# A nanobody against the helices of a chemoreceptor zinc-binding protein

The starting design is a nanobody of 119 residues, and the modelling cannot say with confidence how it sits on its target, a chemoreceptor zinc-binding domain-containing protein from Rhodobacterales. All structures here are computed, and every verdict on binding is a prediction from a modelled interface, with nothing measured.

Target sequence: MSDDGFREEITEAIRAHGAWKHRLRSAAMKNETDLPVQDICRDDRCRFGKWLAGVAPTERSRARLETVKALHSDFHKNAGMIAQKIADGNTAVAIAALDSEIYNAKSQQLTAALMEWKAQG

Starting nanobody: EVQLVESGGGVVQPGGSLRLSCAASGFTISSNLMYWYRQAAGIERELIASILFMGTTVYVDSVKGRFTISRDNSENTMYLQMNSLRAEDTGLYYCATLLILRGGAVTVWGQGTLVTVSS

Modelled complex:
């Protein structure tokens, strides 16, 4: 993977995962009960998840890669739980979860780790 | 003011144990991504353990089962319990955190604590 390809994937991952809050809030406000919860909760169904699965770890990158994988998986689990609340019709609970300290911290940790990885290569 | 201070390093025999501490001030460790790094002589600093916001732990293979990262939120302190120490564990151990500030993210480092494993 070239440096440009690596940086591009990280940049797109930041954009894509940053967009989830707006996507889920919009779904909650529209009462969209047919959300694909099973895809949202899985870290291996998005572009970044598929890219991560193909990254070959080195001795120097292994802990970084595993940290990013854990943060990414945790983000999708939380997004999936919120999507399930929307699918169940519990839209007020879903909106409160999107505005929560927990959602914001998970999103911020993933973004910060991706920015750090992008900067350090 | 954000600060990290490591302690607990020393000289130990192979097979021995040490517990490192990382006292944090100026921020809350439970809200931040916390790291342990080590640096052997002549080698770049390597990340060996992480503890995430929700408490998930990550380790490099060479320390899995021997080292345990933990934290005490009431003391705002992170720990690294090191068991079954080997000569190759010798090095300078740093704690670090990645802080999100208004101008972006910045890594804050401690000064390091030396661990020497020798027979």
């Amino acid at each position: 993977m070239s440096d440009d390809g690596f940086r591009e994937e990280i940049t797109e991952a930041i954009r894509a995962h940053g967009a989830w809050k707006h996507r889920l809030r919009s779904a909650a406000m529209k009462n969209e009960t047919d959300l694909p919860v099973q895809d949202i909760c899985r870290d291996d169904r998005c572009r970044f998840g598929k890219w991560l699965a193909g990254v070959a770890p080195t001795e120097r990158s292994r802990a970084r890669l595993e940290t990013v994988k854990a943060l990414h998986s945790d983000f999708h689990k939380n997004a999936g739980m919120i999507a399930q609340k929307i699918a169940d019709g519990n839209t007020a609970v879903a909106i409160a979860a999107l505005d929560s300290e927990i959602y914001n911290a998970k999103s911020q940790q993933l973004t910060a780790a991706l920015m750090e990885w992008k900067a350090q290569g | 003011e954000v600060q990290l201070v490591e302690s607990g390093g020393g000289v130990v025999q192979p097979g021995g144990s040490l517990r490192l501490s990382c006292a944090a001030s100026g921020f809350t460790i439970s809200s931040n991504l916390m790291y342990w790094y080590r640096q052997a002589a002549g080698i770049e600093r390597e990340l060996i353990a992480s503890i995430l916001f929700m408490g998930t732990t990550v380790y490099v293979d060479s320390v899995k089962g021997r080292f345990t990262i933990s934290r005490d939120n009431s003391e705002n302190t992170m720990y690294l319990q090191m068991n079954s120490l080997r000569a190759e564990d010798t090095g300078l151990y740093y704690c670090a955190t990645l802080l999100i500030l208004r101008g972006g993210a910045v890594t804050v480092w401690g000064q390091g604590t030396l661990v020497t494993v020798s027979s």

Residues are numbered sequentially along each chain, without an antibody numbering scheme. Each candidate is made from the best design so far, called the template, and compared with it.

## CDR2 and its neighbouring loops

What happens when the binder takes V58M in CDR2 and L98W in CDR3?

Result: The modelled interface deteriorates. Both mutations keep a hydrophobic side chain but enlarge it, which helps only where there is room. Neither design has a reliable placement on the target, so contacts cannot explain the loss.

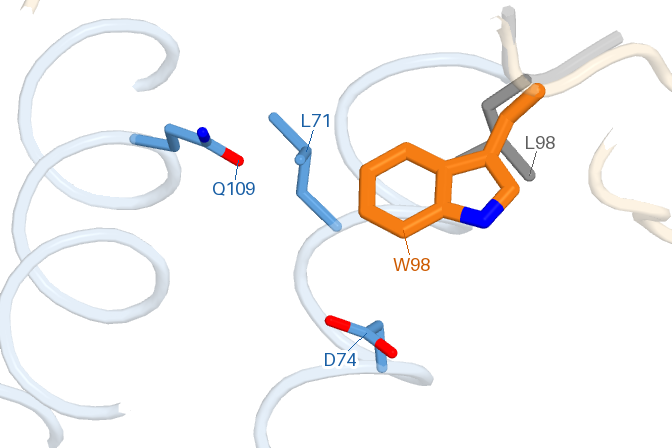
L98W is shown with target L71, D74 and Q109, with the old side chain gray, the new one orange and the target's residues blue. Each close-up shows one of several predicted models, with close polar atoms joined by dashes; some don't hold up in repeat predictions, and the text doesn't count them.

How does CDR2 respond to S50G together with F53I?

Result: This candidate comes out behind in the prediction. Glycine removes a hydroxyl and loosens the backbone, while isoleucine replaces an aromatic ring with a branched chain. The binding position remains uncertain, and the effects of the mutations cannot be separated.

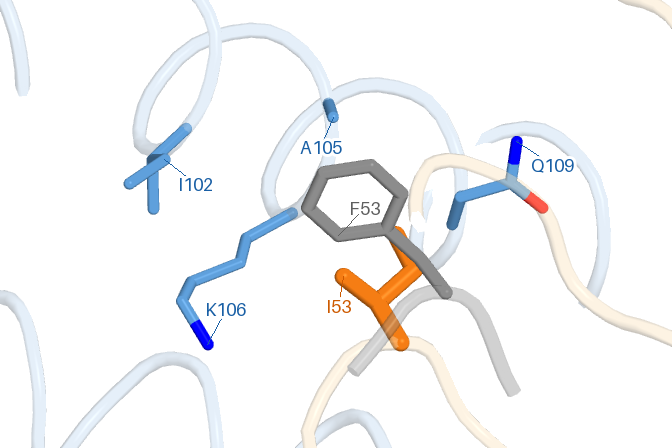
F53I is shown with target I102, A105, K106 and Q109.

What about L52K in CDR2, paired with T107N in CDR3?

Result: Predicted affinity is lower. The pair puts a positive charge in place of a hydrophobic side chain and exchanges a hydroxyl for an amide. With no dependable structure of the complex, the cause stays open.

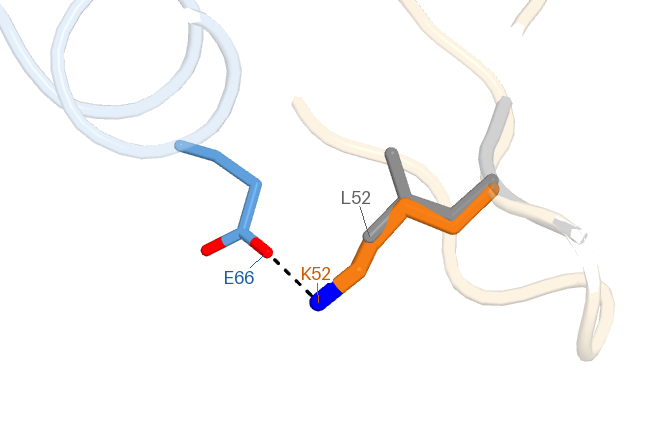
L52K is shown with target E66.

Where do L33I in CDR1 and M54S in CDR2 lead?

Result: The modelled interaction gets weaker. Isoleucine moves a branch closer to the backbone, and serine is much shorter and more polar than methionine. The nanobody still has no settled position from which to judge either change.

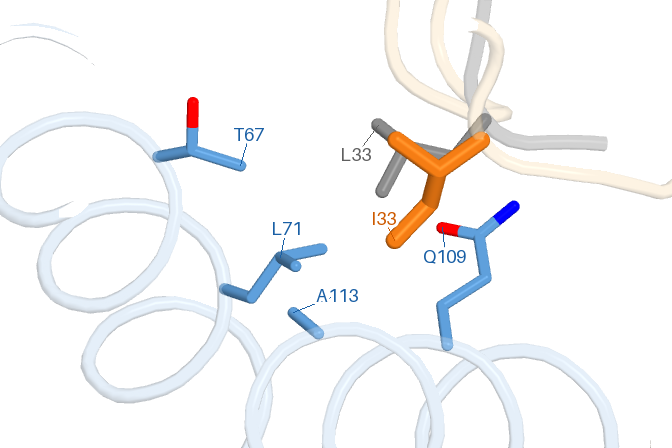
L33I is shown with target T67, L71, Q109 and A113.

What does L52Q do by itself in CDR2?

Result: It is predicted to be damaging, and the starting design remains the template. This time the loss belongs to a single mutation. Together with the earlier lysine, it suggests that a long polar side chain suits position 52 poorly, though no trustworthy contacts show why.

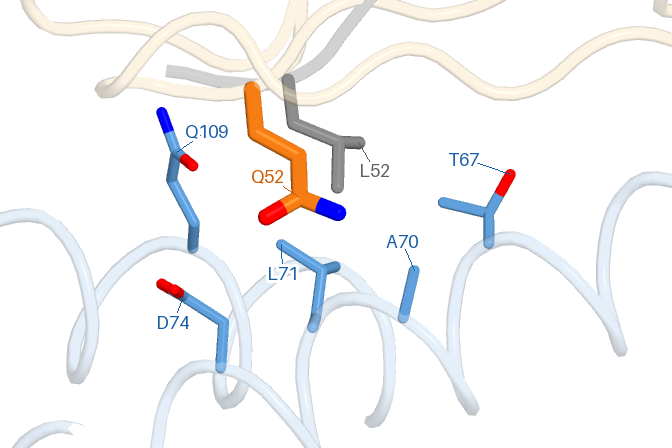
L52Q is shown with target T67, A70, L71, D74 and Q109.

## The CDR3 and CDR1 side

What follows from T107H, near the end of CDR3?

Result: The modelled interface improves greatly, and this candidate becomes the template. The nanobody now has a confident placement, in which H107 rests against target E116 and forms a hydrogen bond with it. Histidine reaches farther than threonine and can donate a hydrogen bond to a carboxylate, which may help settle the binder on this helical surface.

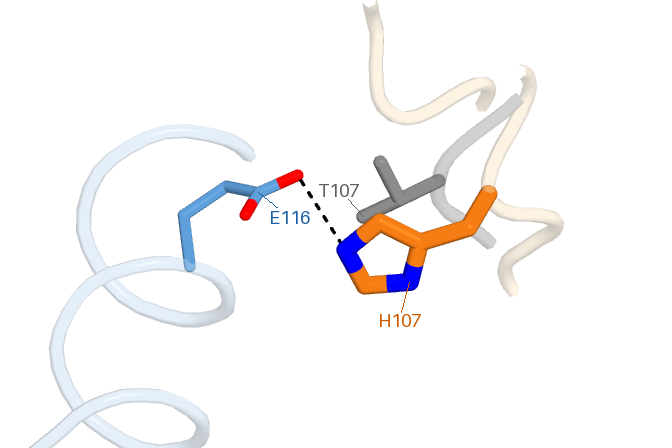
T107H is shown with target E116.

How does the binder fare with A105V, close by in CDR3?

Result: Predicted affinity is far lower. Binder A105 lies against target M115 in the template, but with valine the complex can no longer be placed reliably. The added bulk may be hard to accommodate in this particular template, although the contacts do not establish that.

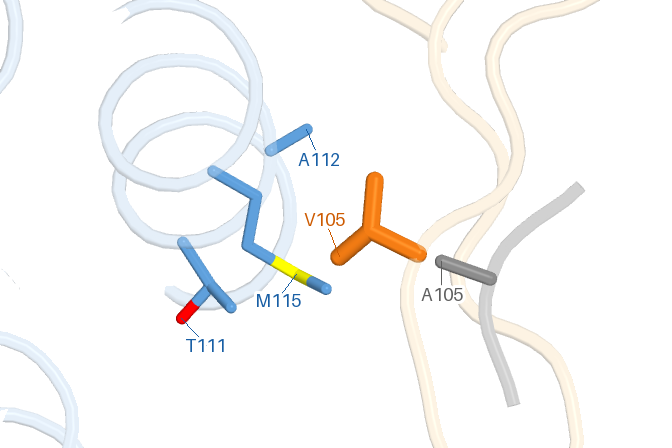
Binder A105V is shown with target T111, A112 and M115.

What if L33E in CDR1 is combined with L98V in CDR3?

Result: The candidate falls far behind in the prediction, and its placement becomes uncertain. In the template, L33 touches target T67, Q109 and A113, while L98 lies against target A112 and E116. Burying a glutamate is usually costly, and valine may be too short to replace leucine's packing. Either could account for the loss.

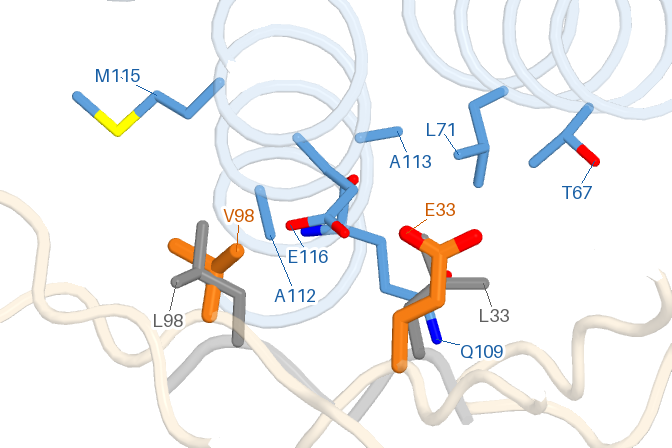
L33E and L98V are shown with target residues including T67, Q109, A112, A113 and E116.

## Position 53 in CDR2

What is the effect of F53V?

Result: The modelled interaction gets much stronger, and F53V joins H107 in the template. Phenylalanine touches target I102 and A105, whereas valine touches target A105 and Q109. The backbone hydrogen bond to Q109 survives, and binder I100 gains a contact with target Q108.

A compact side chain may let the binder sit more snugly against the helix. The similar F53I appeared alongside S50G on a different template, so it was no clean test of that idea.

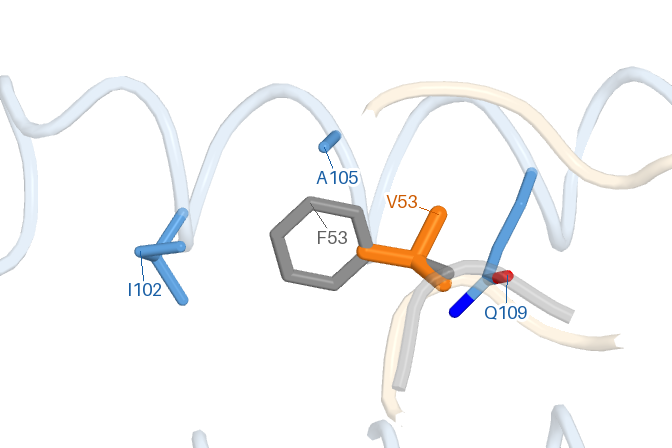
F53V is shown with target I102, A105 and Q109.

## Along CDR3

What does a positive charge do when it enters through V106R?

Result: It is predicted to be tolerated, with essentially no change, and the template keeps valine. Neither side chain makes a lasting contact with the target, which probably explains why such different chemistry matters so little. Elsewhere, binder L33 loses its contact with target Q109 at no evident cost.

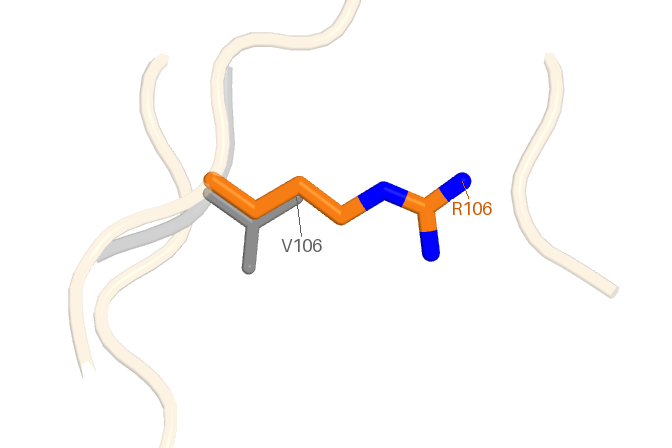
Binder V106R is shown, with no target residue near enough to draw.

What happens when A105V comes together with H107T, which restores the original threonine?

Result: The pair comes out ahead in the prediction, and both mutations are carried forward. Binder V105 touches target A112, M115 and E116, where alanine reached only M115. T107 gives up the histidine's hydrogen bond and only grazes E116. Meanwhile binder Y35 gains hydrogen bonds to target R64 and E116, and binder L33 loses contact with target T67, Q109 and A113.

A105V was strongly damaging in the earlier prediction, so its effect appears to depend on context. The smaller residue at 107 may give valine room, but F53V has also arrived since then, and no single mutation can take the credit.

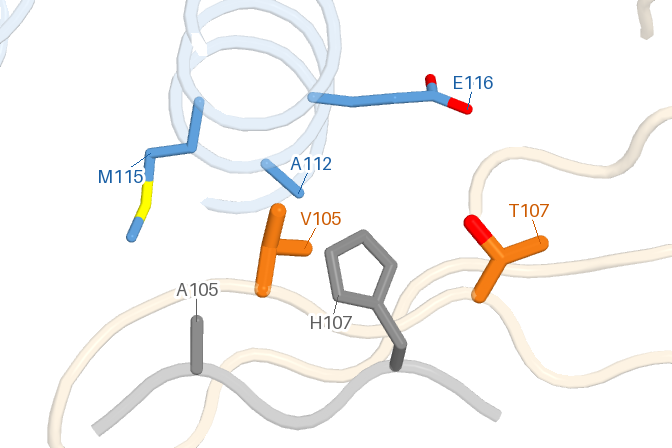
Binder A105V and H107T are shown with target A112, M115 and E116.

How does L98K fare at the start of this loop?

Result: The modelled interface deteriorates sharply. Leucine sits against target A112 and E116, and with lysine there is no longer a dependable binding position. A nearby glutamate might seem to invite a salt bridge, but the site probably needs nonpolar packing, and a partly buried lysine would pay for shedding its water.

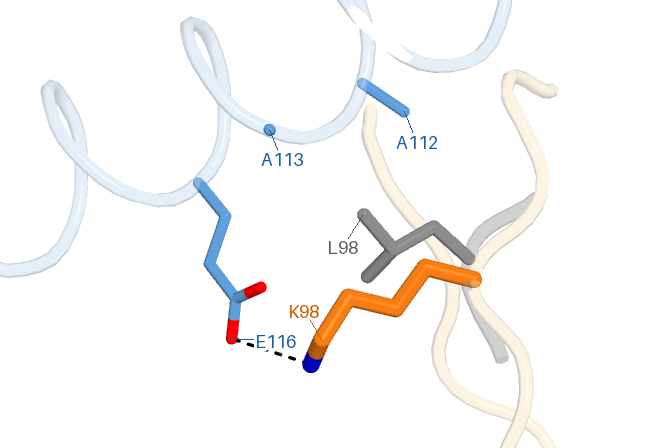
L98K is shown with target A112, A113 and E116.

## Across the three loops

What comes of S31A in CDR1 with V106T in CDR3?

Result: Predicted affinity is lower, so neither is kept. Binder residue 31 only brushes target A105, as serine or as alanine, and binder residue 106 has no steady partner in either form. The contacts do not explain this loss.

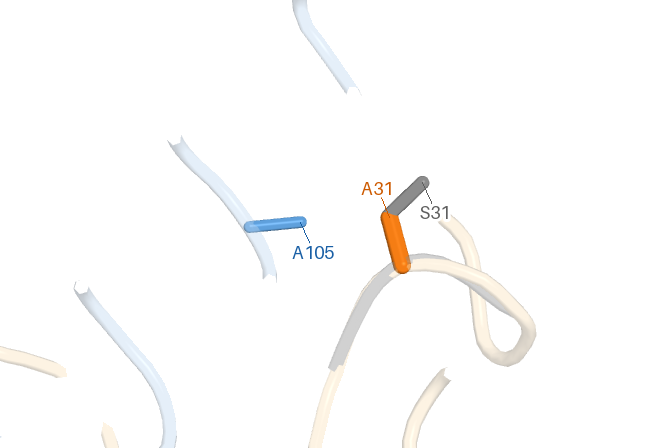
S31A is shown with target A105.

What does L52T do in CDR2?

Result: The prediction is about level, and leucine stays in the template. L52 lies against target A70 and L71. Threonine keeps L71, loses A70 and forms a hydrogen bond to target D74, so the polar gain plausibly offsets the lost packing. A short hydroxyl side chain may fit better than glutamine or lysine, although those were tried on the starting design.

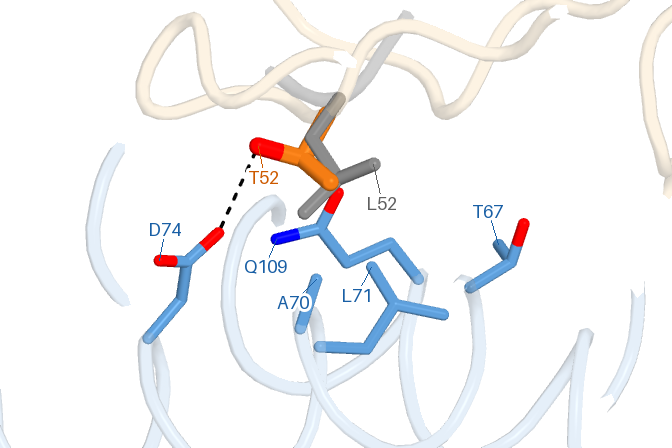
L52T is shown with target residues including A70, L71 and D74.

How does the interface respond to I100E in CDR3?

Result: The mutation is predicted to be severely damaging. Isoleucine covers target T111, A112 and M115, while the glutamate version cannot be positioned with confidence. That largely nonpolar patch offers no countercharge, which is the likely difficulty for a carboxylate.

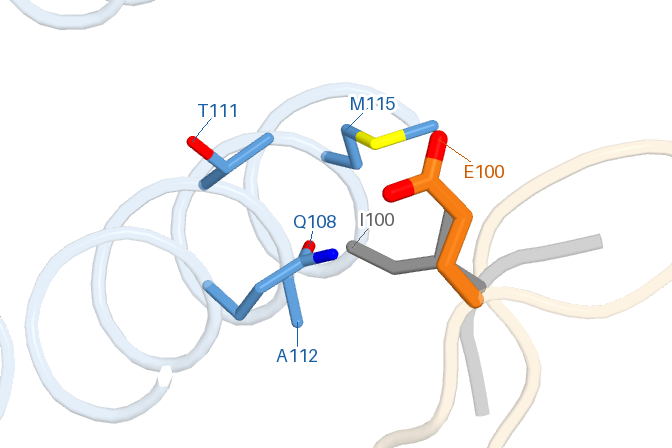
I100E is shown with target Q108, T111, A112 and M115.

What does M54S do on its own in CDR2?

Result: It is predicted to be advantageous and enters the template. Methionine leans on target K106, whereas serine forms a hydrogen bond to target D74. Binder V53 now picks up K106, and binder L98 gains target A113. A small donor seems to suit the aspartate while letting other residues close in. The earlier loss with M54S may therefore reflect its partner L33I or the different template.

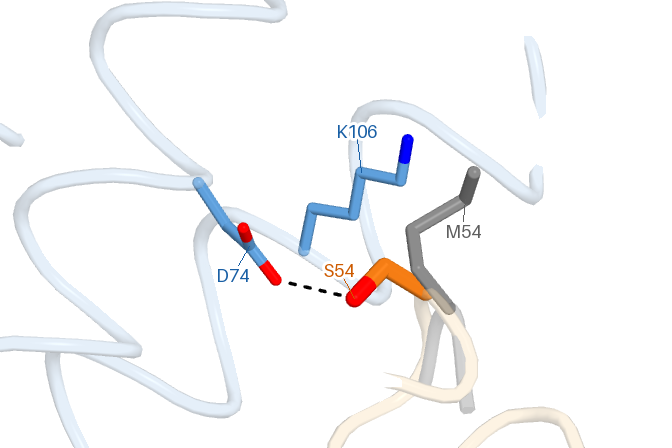
M54S is shown with target D74 and K106.

## The whole interface

The best design carries F53V, M54S and A105V, with position 107 back at threonine. It comes out far ahead of the start in the prediction, and its interface is modelled with confidence.

Final nanobody: EVQLVESGGGVVQPGGSLRLSCAASGFTISSNLMYWYRQAAGIERELIASILVSGTTVYVDSVKGRFTISRDNSENTMYLQMNSLRAEDTGLYYCATLLILRGGVVTVWGQGTLVTVSS

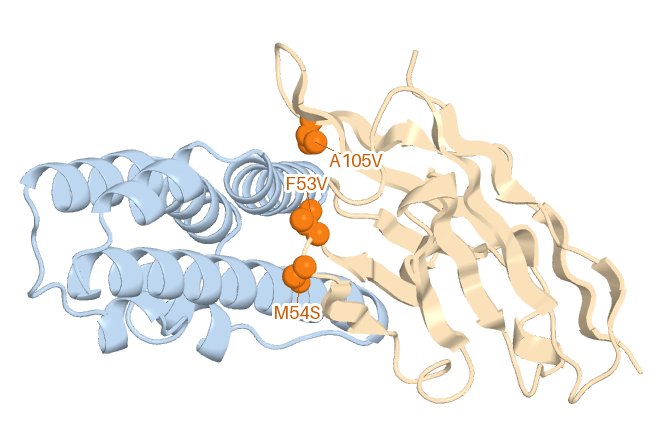
The whole final complex is shown with the target pale blue, the binder pale orange and the side chains that differ from the start as orange spheres.

What does this target want from a binder? In CDR3, the predictions favor aliphatic side chains, L98, I100 and V105, over the helical patch formed by target T111, A112, A113, M115 and E116. Valine at 105 is supported only in the company of V53 and T107. They also favor a hydrogen-bond donor for target E116, supplied first by binder H107 and finally by Y35.

In CDR2, they favor a compact V53 against target A105, K106 and Q109, and a small donor, S54, for target D74, which binder T56 also reaches. Position 52 accepts leucine or threonine beside target L71, a residue that binder L33 touches too. The model is completed by hydrogen bonds from binder S50 to target T67 and from framework Y37 to target R64, with binder L47 against target A63 and R64 and binder V58 against target E66 and T67. None of these supporting positions was tested alone.

The predictions argue against lysine at 98 and glutamate at 100 and, less certainly, against charge at 33 or long polar side chains at 52. Overall, they favor keeping the packed positions uncharged and meeting the target's acidic residues with neutral hydrogen-bond donors.